The target is a bacterial ferredoxin.

Target sequence: MTNMTHAHSHPDTCFTCAEACERCVTACLEMGDQDSKHHDLTLCIQLCRDCADICTLCGRLDARGSQFSKQFMQLCADVCEACATECEKHADHHAHCKACAEACRRCAEECRQMAN

Starting nanobody, numbered sequentially along the chain: QVQLVETGGGLVQAGGSLRLSCAASGNISSILLWGWFRQAPGKQRELVAAILRYTLEIYADSVKGRFTISRDNTKGSVYLQMNSLKPEDTAVYYCAAVILEEGGEIEAYWGRGTQVTVSS

The two are predicted to dock like this:
């Protein structure tokens, strides 16, 4: 077991969320090809794309020590919560949506704590 | 490089309206989201509203129902329609954008701010 007492970093949480969102987008698009009701996943896809973009930025700003990271953490938390709420509607049937929602909830919580 | 220019600030009576505009210029492949933030004297800069690339609009609780964010992708511009203004809305308003640059980098930019003053 590696000694991880140095703590995970907030950028890691942001980048993990961005990855989960990208995987969710891909999974939703693949299901749309197989399901005539793919419009039911449109909002999930859109929110996951938005969430991936903001989480990527947020992780980079935090890693750089940017003076603006707290302002974007506020935005990132709100986007992650919106994304998680939508993904949760699909989580019972779509494992990638469940994973994305969980990653988004963690990211939102950390962003809010760090933004105060 | 990339510059954001805010316009539309000024002095207005309580209950009045203002429309803020912000335009991006420079080497831009796309604008991924816009935000409006504000900073009142002695306070920290706070999010007012954001509009994301695809669908999501976010508003601070204090402005919901009074402010509306919108974007014009062909002009590379974002707007903030501020109705039913209150003295508590007095602040410097800053435009922010998250931009995908020509080189594939995602970067955040801020404008210089525009003063909004709401008198009683």
């Amino acid at each position: 077991m590696t000694n991880m007492t140095h703590a995970h970093s907030h950028p890691d949480t942001c980048f993990t969320c961005a990855e989960a969102c990208e995987r969710c987008v891909t999974a939703c698009l693949e299901m749309g090809d197989q399901d005539s009701k793919h419009h039911d996943l449109t909002l999930c896809i859109q929110l996951c794309r938005d969430c991936a973009d903001i989480c990527t930025l947020c992780g980079r700003l935090d890693a750089r020590g940017s003076q603006f990271s707290k302002q974007f953490m506020q935005l990132c938390a709100d986007v992650c919560e919106a994304c998680a709420t939508e993904c949760e509607k699909h989580a019972d049937h779509h494992a990638h949506c469940k994973a994305c929602a969980e990653a988004c909830r963690r990211c939102a919580e950390e962003c809010r704590q760090m933004a105060n | 490089q990339v510059q954001l220019v805010e316009t539309g600030g000024g002095l207005v009576q309580a209950g009045g309206s203002l429309r803020l505009s912000c335009a991006a210029s420079g080497n831009i492949s796309s604008i991924l989201l816009w935000g409006w933030f504000r900073q009142a004297p002695g306070k920290q800069r706070e999010l007012v509203a954001a509009i994301l690339r695809y669908t999501l609009e976010i508003y601070a609780d204090s402005v919901k129902g009074r402010f509306t964010i919108s974007r014009d992708n062909t002009k590379g511009s974002v707007y903030l329609q501020m109705n039913s203004l209150k003295p508590e809305d007095t602040a410097v308003y800053y435009c922010a954008a998250v931009i995908l640059e020509e080189g594939g980098e995602i970067e955040a930019y801020w404008g210089r701010g525009t003063q909004v003053t709401v008198s009683s």

All structures and binding outcomes described here are computed predictions, not measured results.

## Step 1: G104K

The binder's Gly104, in CDR3, has no lasting contact with the target. What does G104K do?

The calculation disfavors it, and the starting design remains the incumbent. Lysine finds no partner either, while the binder's Leu47 loses touch with target Gln74 and Leu75. The local contacts do not explain this, though the loop may need glycine's flexibility.

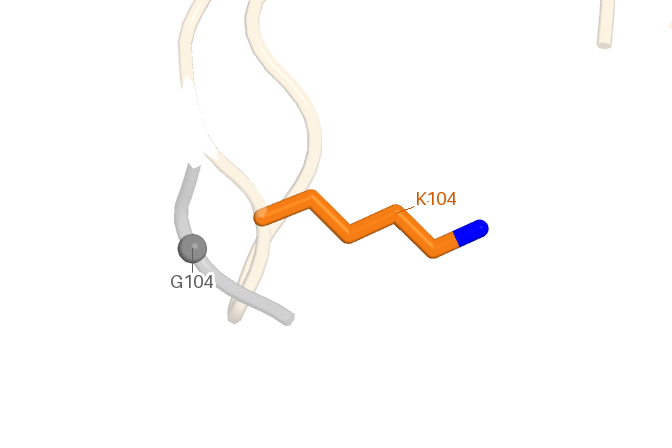
G104K, with no target residue near enough to draw; close-ups show old side chains in gray, new ones in orange and target residues in blue. Throughout, dashed lines are the polar contacts of just the one model drawn; the text goes by what most predictions agree on, which may be fewer bonds.

## Step 2: L52Q and I106V

The binder's Leu52, in CDR2, rests against target Asp50 and Val79. Ile106, in CDR3, touches target Leu57 and makes a backbone hydrogen bond to Arg60. How do L52Q and I106V fare?

They are strongly disfavored, and the binder can no longer be placed reliably. Polar glutamine may suit the partly hydrophobic pocket poorly, but the two effects cannot be separated.

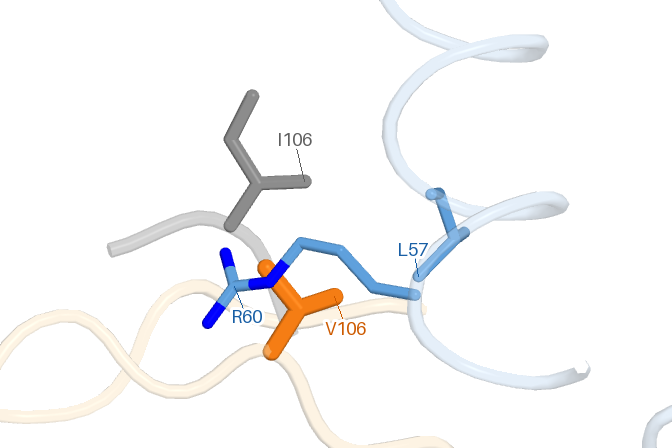
I106V with target Leu57 and Arg60.

## Step 3: L56F and V98I

In the binder, Leu56 of CDR2 meets target Leu47, Val79 and Ala82, and Val98 of CDR3 meets target Leu57 and Phe72. What comes of enlarging both with L56F and V98I?

The calculation disfavors the pair. Ile98 keeps the same neighbors, but Phe56 loses target Val79, and backbone hydrogen bonds to target Gln74 and Arg60 disappear. The added bulk may shift the binder in this setting.

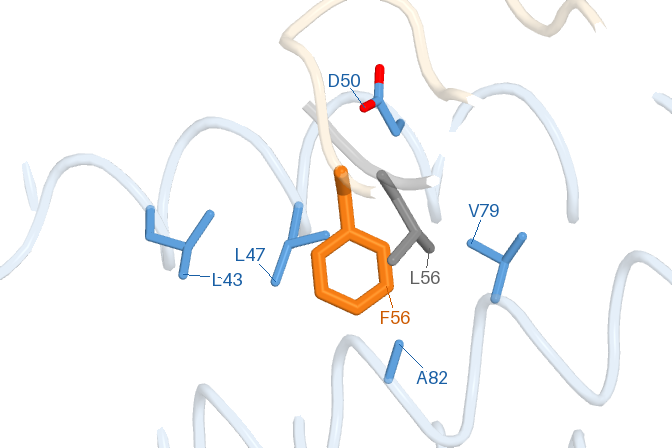
L56F with target Leu43, Leu47, Asp50, Val79 and Ala82.

## Step 4: L32I and I106V

The binder's Leu32, in CDR1, lies against target Asp53, and Ile106 contacts target Leu57 and Arg60. Do L32I and I106V make a difference?

The calculation is about indifferent, so the incumbent stays. Ile32 still meets Asp53, while the shorter Val106 only grazes its partners. Valine seems tolerable here, which points suspicion at L52Q in step 2.

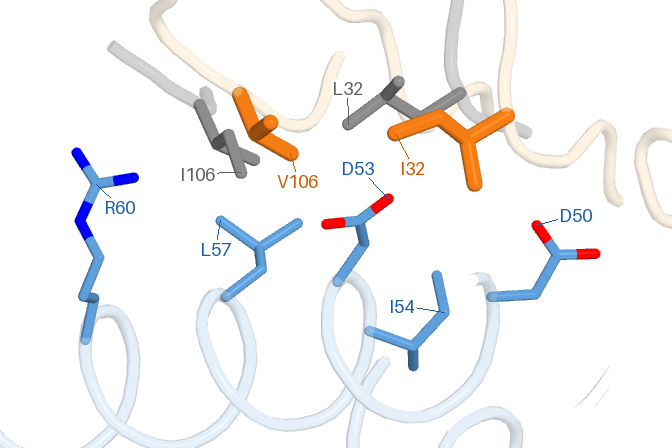
L32I and I106V with target Asp50, Asp53, Ile54, Leu57 and Arg60.

## Step 5: L32H and L52K

The binder's Leu32 and Leu52 sit beside target Asp53 and Asp50, with Leu52 also touching Val79. What happens with L32H and L52K?

This pair is heavily disfavored and yields no dependable model of the complex. Nearby acids do not guarantee a home for a basic side chain. Both polar replacements of Leu52 have accompanied this result, suggesting a need for a hydrophobic residue, though neither came alone.

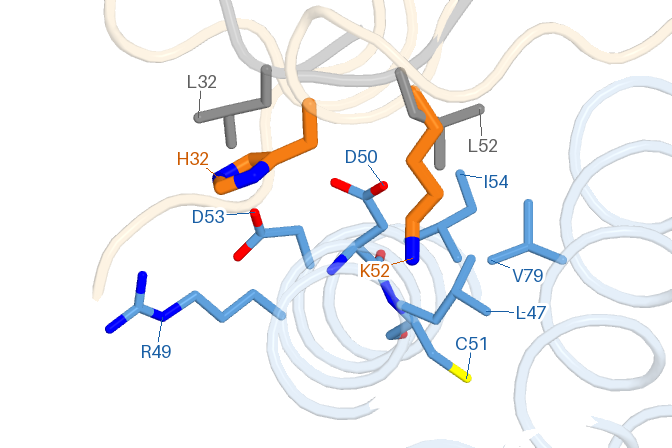
L32H and L52K, laid onto the earlier design's pose, with target residues including Asp50, Asp53, Ile54 and Val79.

## Step 6: Y54E and T55G

In the binder's CDR2, Tyr54 lies against target Gln46, Arg49 and Asp50, and its backbone hydrogen-bonds to Asp50. Thr55 touches target Gln46 and Leu47. How are Y54E and T55G received?

They are disfavored by the calculation. Glu54 brings negative charge close to Asp50, and Gly55 holds no regular contact. Repulsion and the loss of the ring are plausible causes.

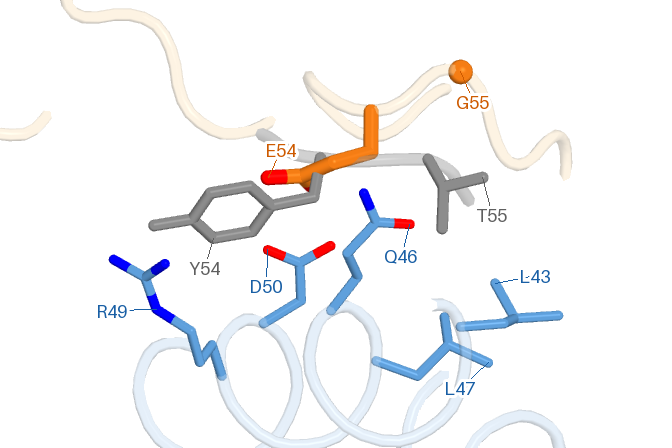
Y54E and T55G with target Leu43, Gln46, Leu47, Arg49 and Asp50.

## Step 7: I106M and E107Y

The binder's Ile106 contacts target Leu57 and Arg60, and its neighbor Glu107 forms salt bridges with target Arg60 and Arg64. What follows from I106M and E107Y?

The calculation disfavors the combination. Met106 reaches target Thr56 and Leu57, but Tyr107 finds no stable partner. The binder's Glu105 picks up a salt bridge to Arg64, perhaps only partial compensation for the missing acid.

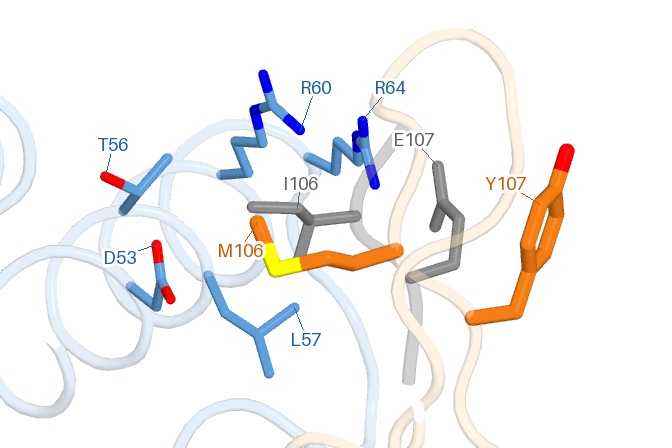
I106M and E107Y with target Asp53, Thr56, Leu57, Arg60 and Arg64.

## Step 8: E105R

The binder's Glu105, in CDR3, makes a salt bridge with target Arg60. What does reversing its charge with E105R do?

The reversal is disfavored. Arg105 hardly reaches Arg60, and the binder's Ala108 loses contact with target Leu57. A positive side chain probably suits this arginine-bearing patch poorly.

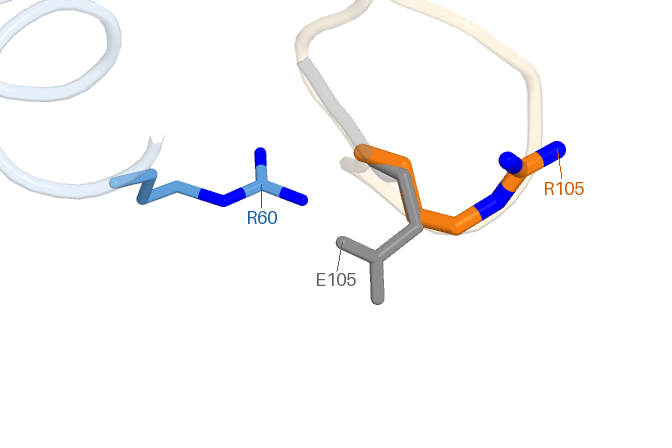
E105R with target Arg60.

## Step 9: E107Y

The binder's Glu107 pairs with target Arg60 and Arg64. How does E107Y fare by itself?

It is strongly disfavored by the calculation. Tyrosine again makes no lasting contact, and the backbone hydrogen bond from binder Ile106 to Arg60 goes too. The acid probably helps anchor CDR3 in this design. The milder loss in step 7 may reflect Met106 and the extra salt bridge from Glu105.

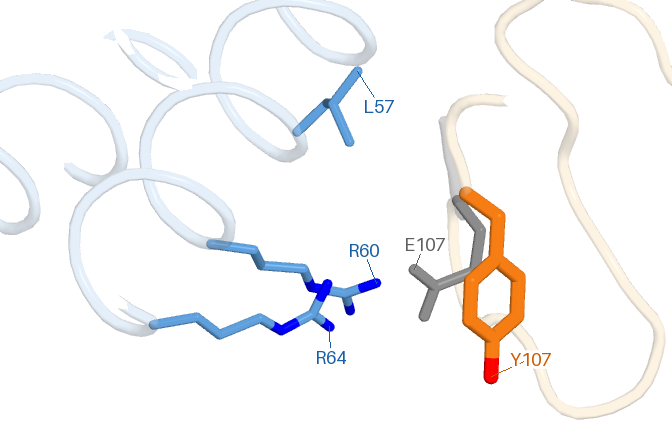
E107Y with target Leu57, Arg60 and Arg64.

## Step 10: I58Y

The binder's Ile58, in CDR2, touches target Asp78 and Val79. What is the effect of I58Y?

The calculation strongly favors it, and the variant becomes the incumbent. Tyr58 lies against target Leu75 and Asp78. Elsewhere, the binder's Leu33 and Phe37 reach target Phe72, and its Arg53 gains a backbone hydrogen bond to Asp50, while those to Gln74 and Arg60 are lost. A ring with a polar tip plausibly suits this border between hydrophobic and charged surface, and the binder appears to settle differently around it.

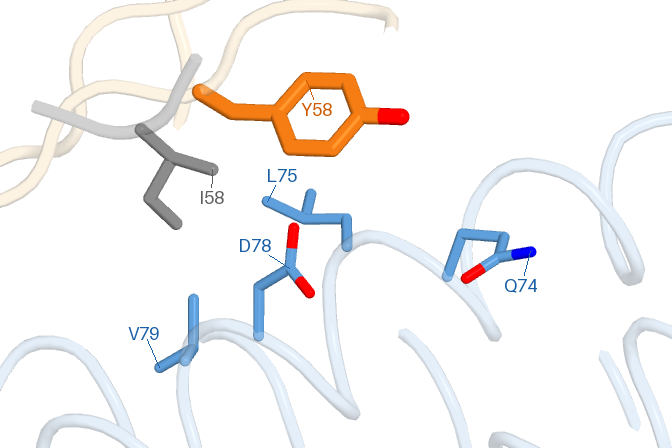
I58Y with target Gln74, Leu75, Asp78 and Val79.

## Step 11: L56F and I106V

In the incumbent, Leu56 touches target Leu47, Val79 and Ala82, with a backbone hydrogen bond to Asp50. Ile106 meets target Thr56, Leu57 and Arg60. How do L56F and I106V fare here?

The pair is favored, and both mutations are carried forward. Phe56 keeps the leucine's contacts and also presses against target Asp50, Leu75 and Asp78, while Val106 retains only Leu57. Fuller packing by the ring is a likely, though unisolated, cause. The contrast with step 3 could reflect the presence of Tyr58 or the absence of V98I.

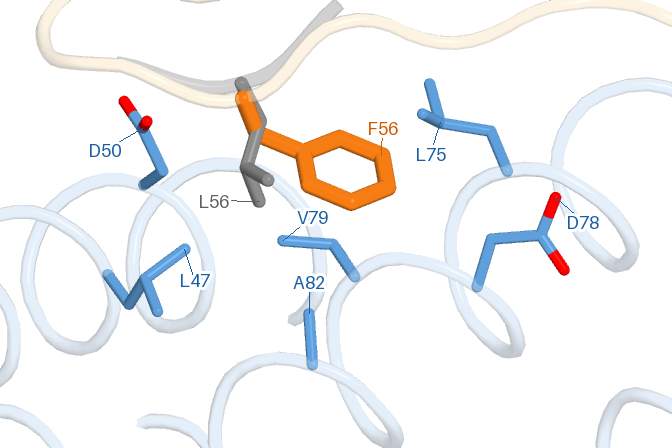
L56F with target Leu47, Asp50, Leu75, Asp78, Val79 and Ala82.

## Step 12: Y58E and G104L

The binder's Tyr58 now covers target Gln74, Leu75 and Asp78, and Gly104 just brushes target Arg60. What do Y58E and G104L bring?

The calculation disfavors them by a wide margin. Glu58 crowds the like-charged Asp78, Leu104 only skims target Arg64, and binder Phe37 loses target Phe72. Trading the ring for a repelled acid probably hurts, and losing the glycine may add to the cost.

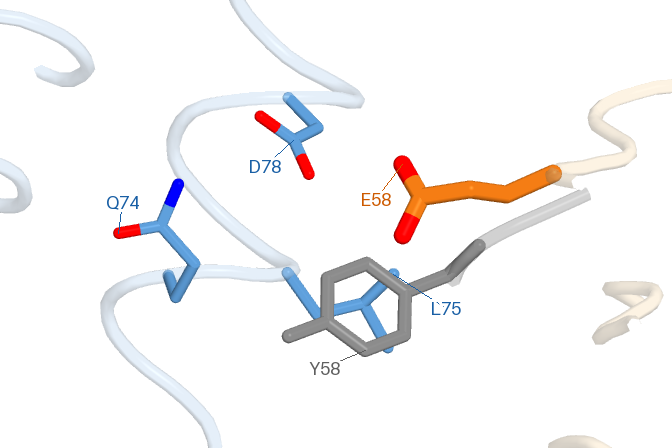
Y58E with target Gln74, Leu75 and Asp78.

## Step 13: Y54K and F56L

The binder's Tyr54 lies along target Gln46, Arg49 and Asp50, while Phe56 spans the patch from target Leu47 to Ala82. What happens under Y54K and F56L?

They are sharply disfavored, leaving no trustworthy placement of the binder. Earlier designs docked with Leu56, so losing Tyr54 is the likelier cause, although both rings go together.

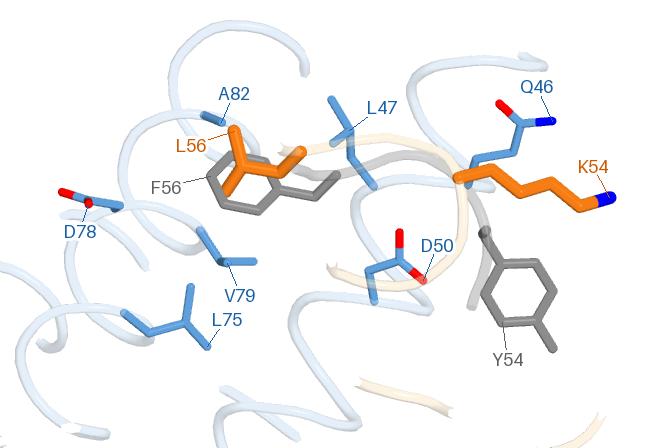
Y54K and F56L with target Gln46, Leu47, Asp50, Leu75, Asp78, Val79 and Ala82.

## Step 14: Y58R

The binder's Tyr58 rests on target Gln74, Leu75 and the acidic Asp78. How does Y58R compare?

Arginine is disfavored by the calculation. It forms a salt bridge with Asp78 but gives up Gln74 and Leu75, and the binder's Leu33 and Phe37 both lose target Phe72. Charge pairing apparently cannot replace the ring's packing.

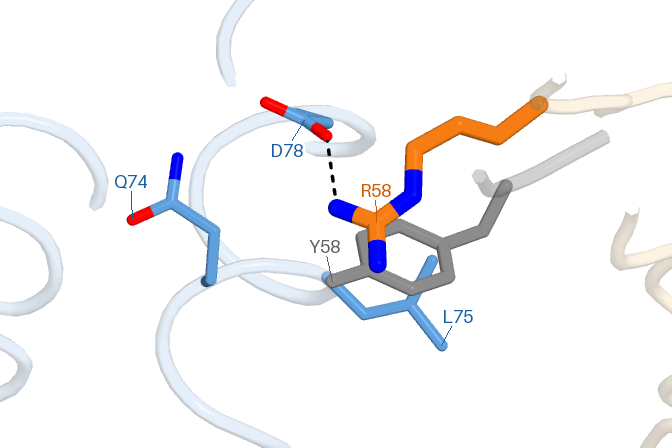
Y58R with target Gln74, Leu75 and Asp78.

## Step 15: T55V and F56W

The binder's Thr55 touches target Gln46 and Leu47, and Phe56 fills the adjoining patch. Both make backbone hydrogen bonds to target Asp50. What results from T55V and F56W?

The calculation disfavors this pair. Val55 adds target Leu43, but Trp56 loses Ala82 and the binder's Tyr58 parts from Asp78. Tryptophan may be too large to fit without moving its neighbors, though valine could share the blame.

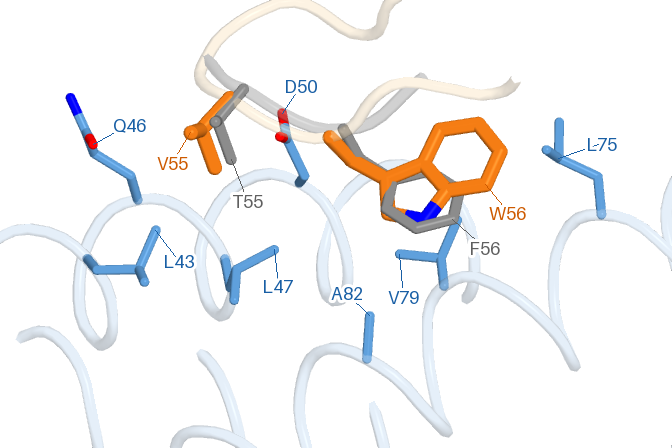
T55V and F56W with target Leu43, Gln46, Leu47, Asp50, Leu75, Val79 and Ala82.

## Step 16: T55G and A108F

The binder's Thr55 contacts target Gln46, Leu47 and Asp50, while Ala108, in CDR3, now has no regular partner. How do T55G and A108F fare?

They are favored, making this variant the incumbent. Gly55 gives up the side-chain contacts but keeps the backbone hydrogen bond to Asp50. Phe108 nestles against target Phe68 and Phe72, and the binder's Leu47 reaches target Gln71. The new aromatic cluster plausibly drives the gain, although neither mutation was tried alone.

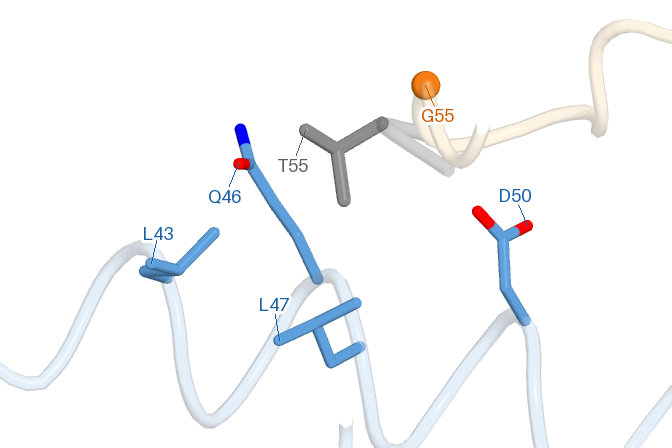
T55G with target Leu43, Gln46, Leu47 and Asp50.

## The resulting design

The best design carries T55G, L56F, I58Y, I106V and A108F. The calculation strongly favors it over the start and models its interface with confidence.

Final sequence: QVQLVETGGGLVQAGGSLRLSCAASGNISSILLWGWFRQAPGKQRELVAAILRYGFEYYADSVKGRFTISRDNTKGSVYLQMNSLKPEDTAVYYCAAVILEEGGEVEFYWGRGTQVTVSS

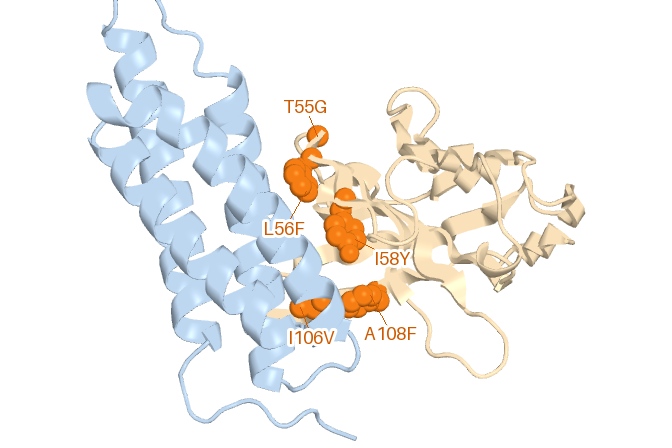
The final complex, with the target pale blue, the binder pale orange and side chains that differ from the start as orange spheres.

## What this target wants

The predictions favor aromatic side chains laid across the target's helices. In CDR2, that means Tyr54 against target Gln46, Arg49 and Asp50, Phe56 over the patch formed by target Leu47, Leu75, Val79 and Ala82, and Tyr58 on target Leu75 and Asp78. Tyr58 has the clearest support, since it arrived alone. Position 52 appears to need a hydrophobic residue, which ends up against target Asp50 and Ile54. Backbone hydrogen bonds from binder positions 53 to 56 hold Asp50, so position 55 can be as small as glycine.

At the other end, the predictions favor covering target Phe68 and Phe72 with the binder's Leu33, Phe37, Phe108 and Trp110, while Val98 and Val106 suffice for target Leu57. They also favor keeping Gly104 and the acids at binder positions 105 and 107, although the acids' early salt bridges to target Arg60 and Arg64 are not among the final contacts.

The calculation argues against acids at binder positions 54 and 58, beside target Asp50 and Asp78, and against a positive charge at 105. Polar residues at 52, lysine at 54 and tryptophan at 56 also look risky, though each was seen only alongside another mutation. Even a well-matched salt bridge at 58 is predicted to be a poor trade for the ring.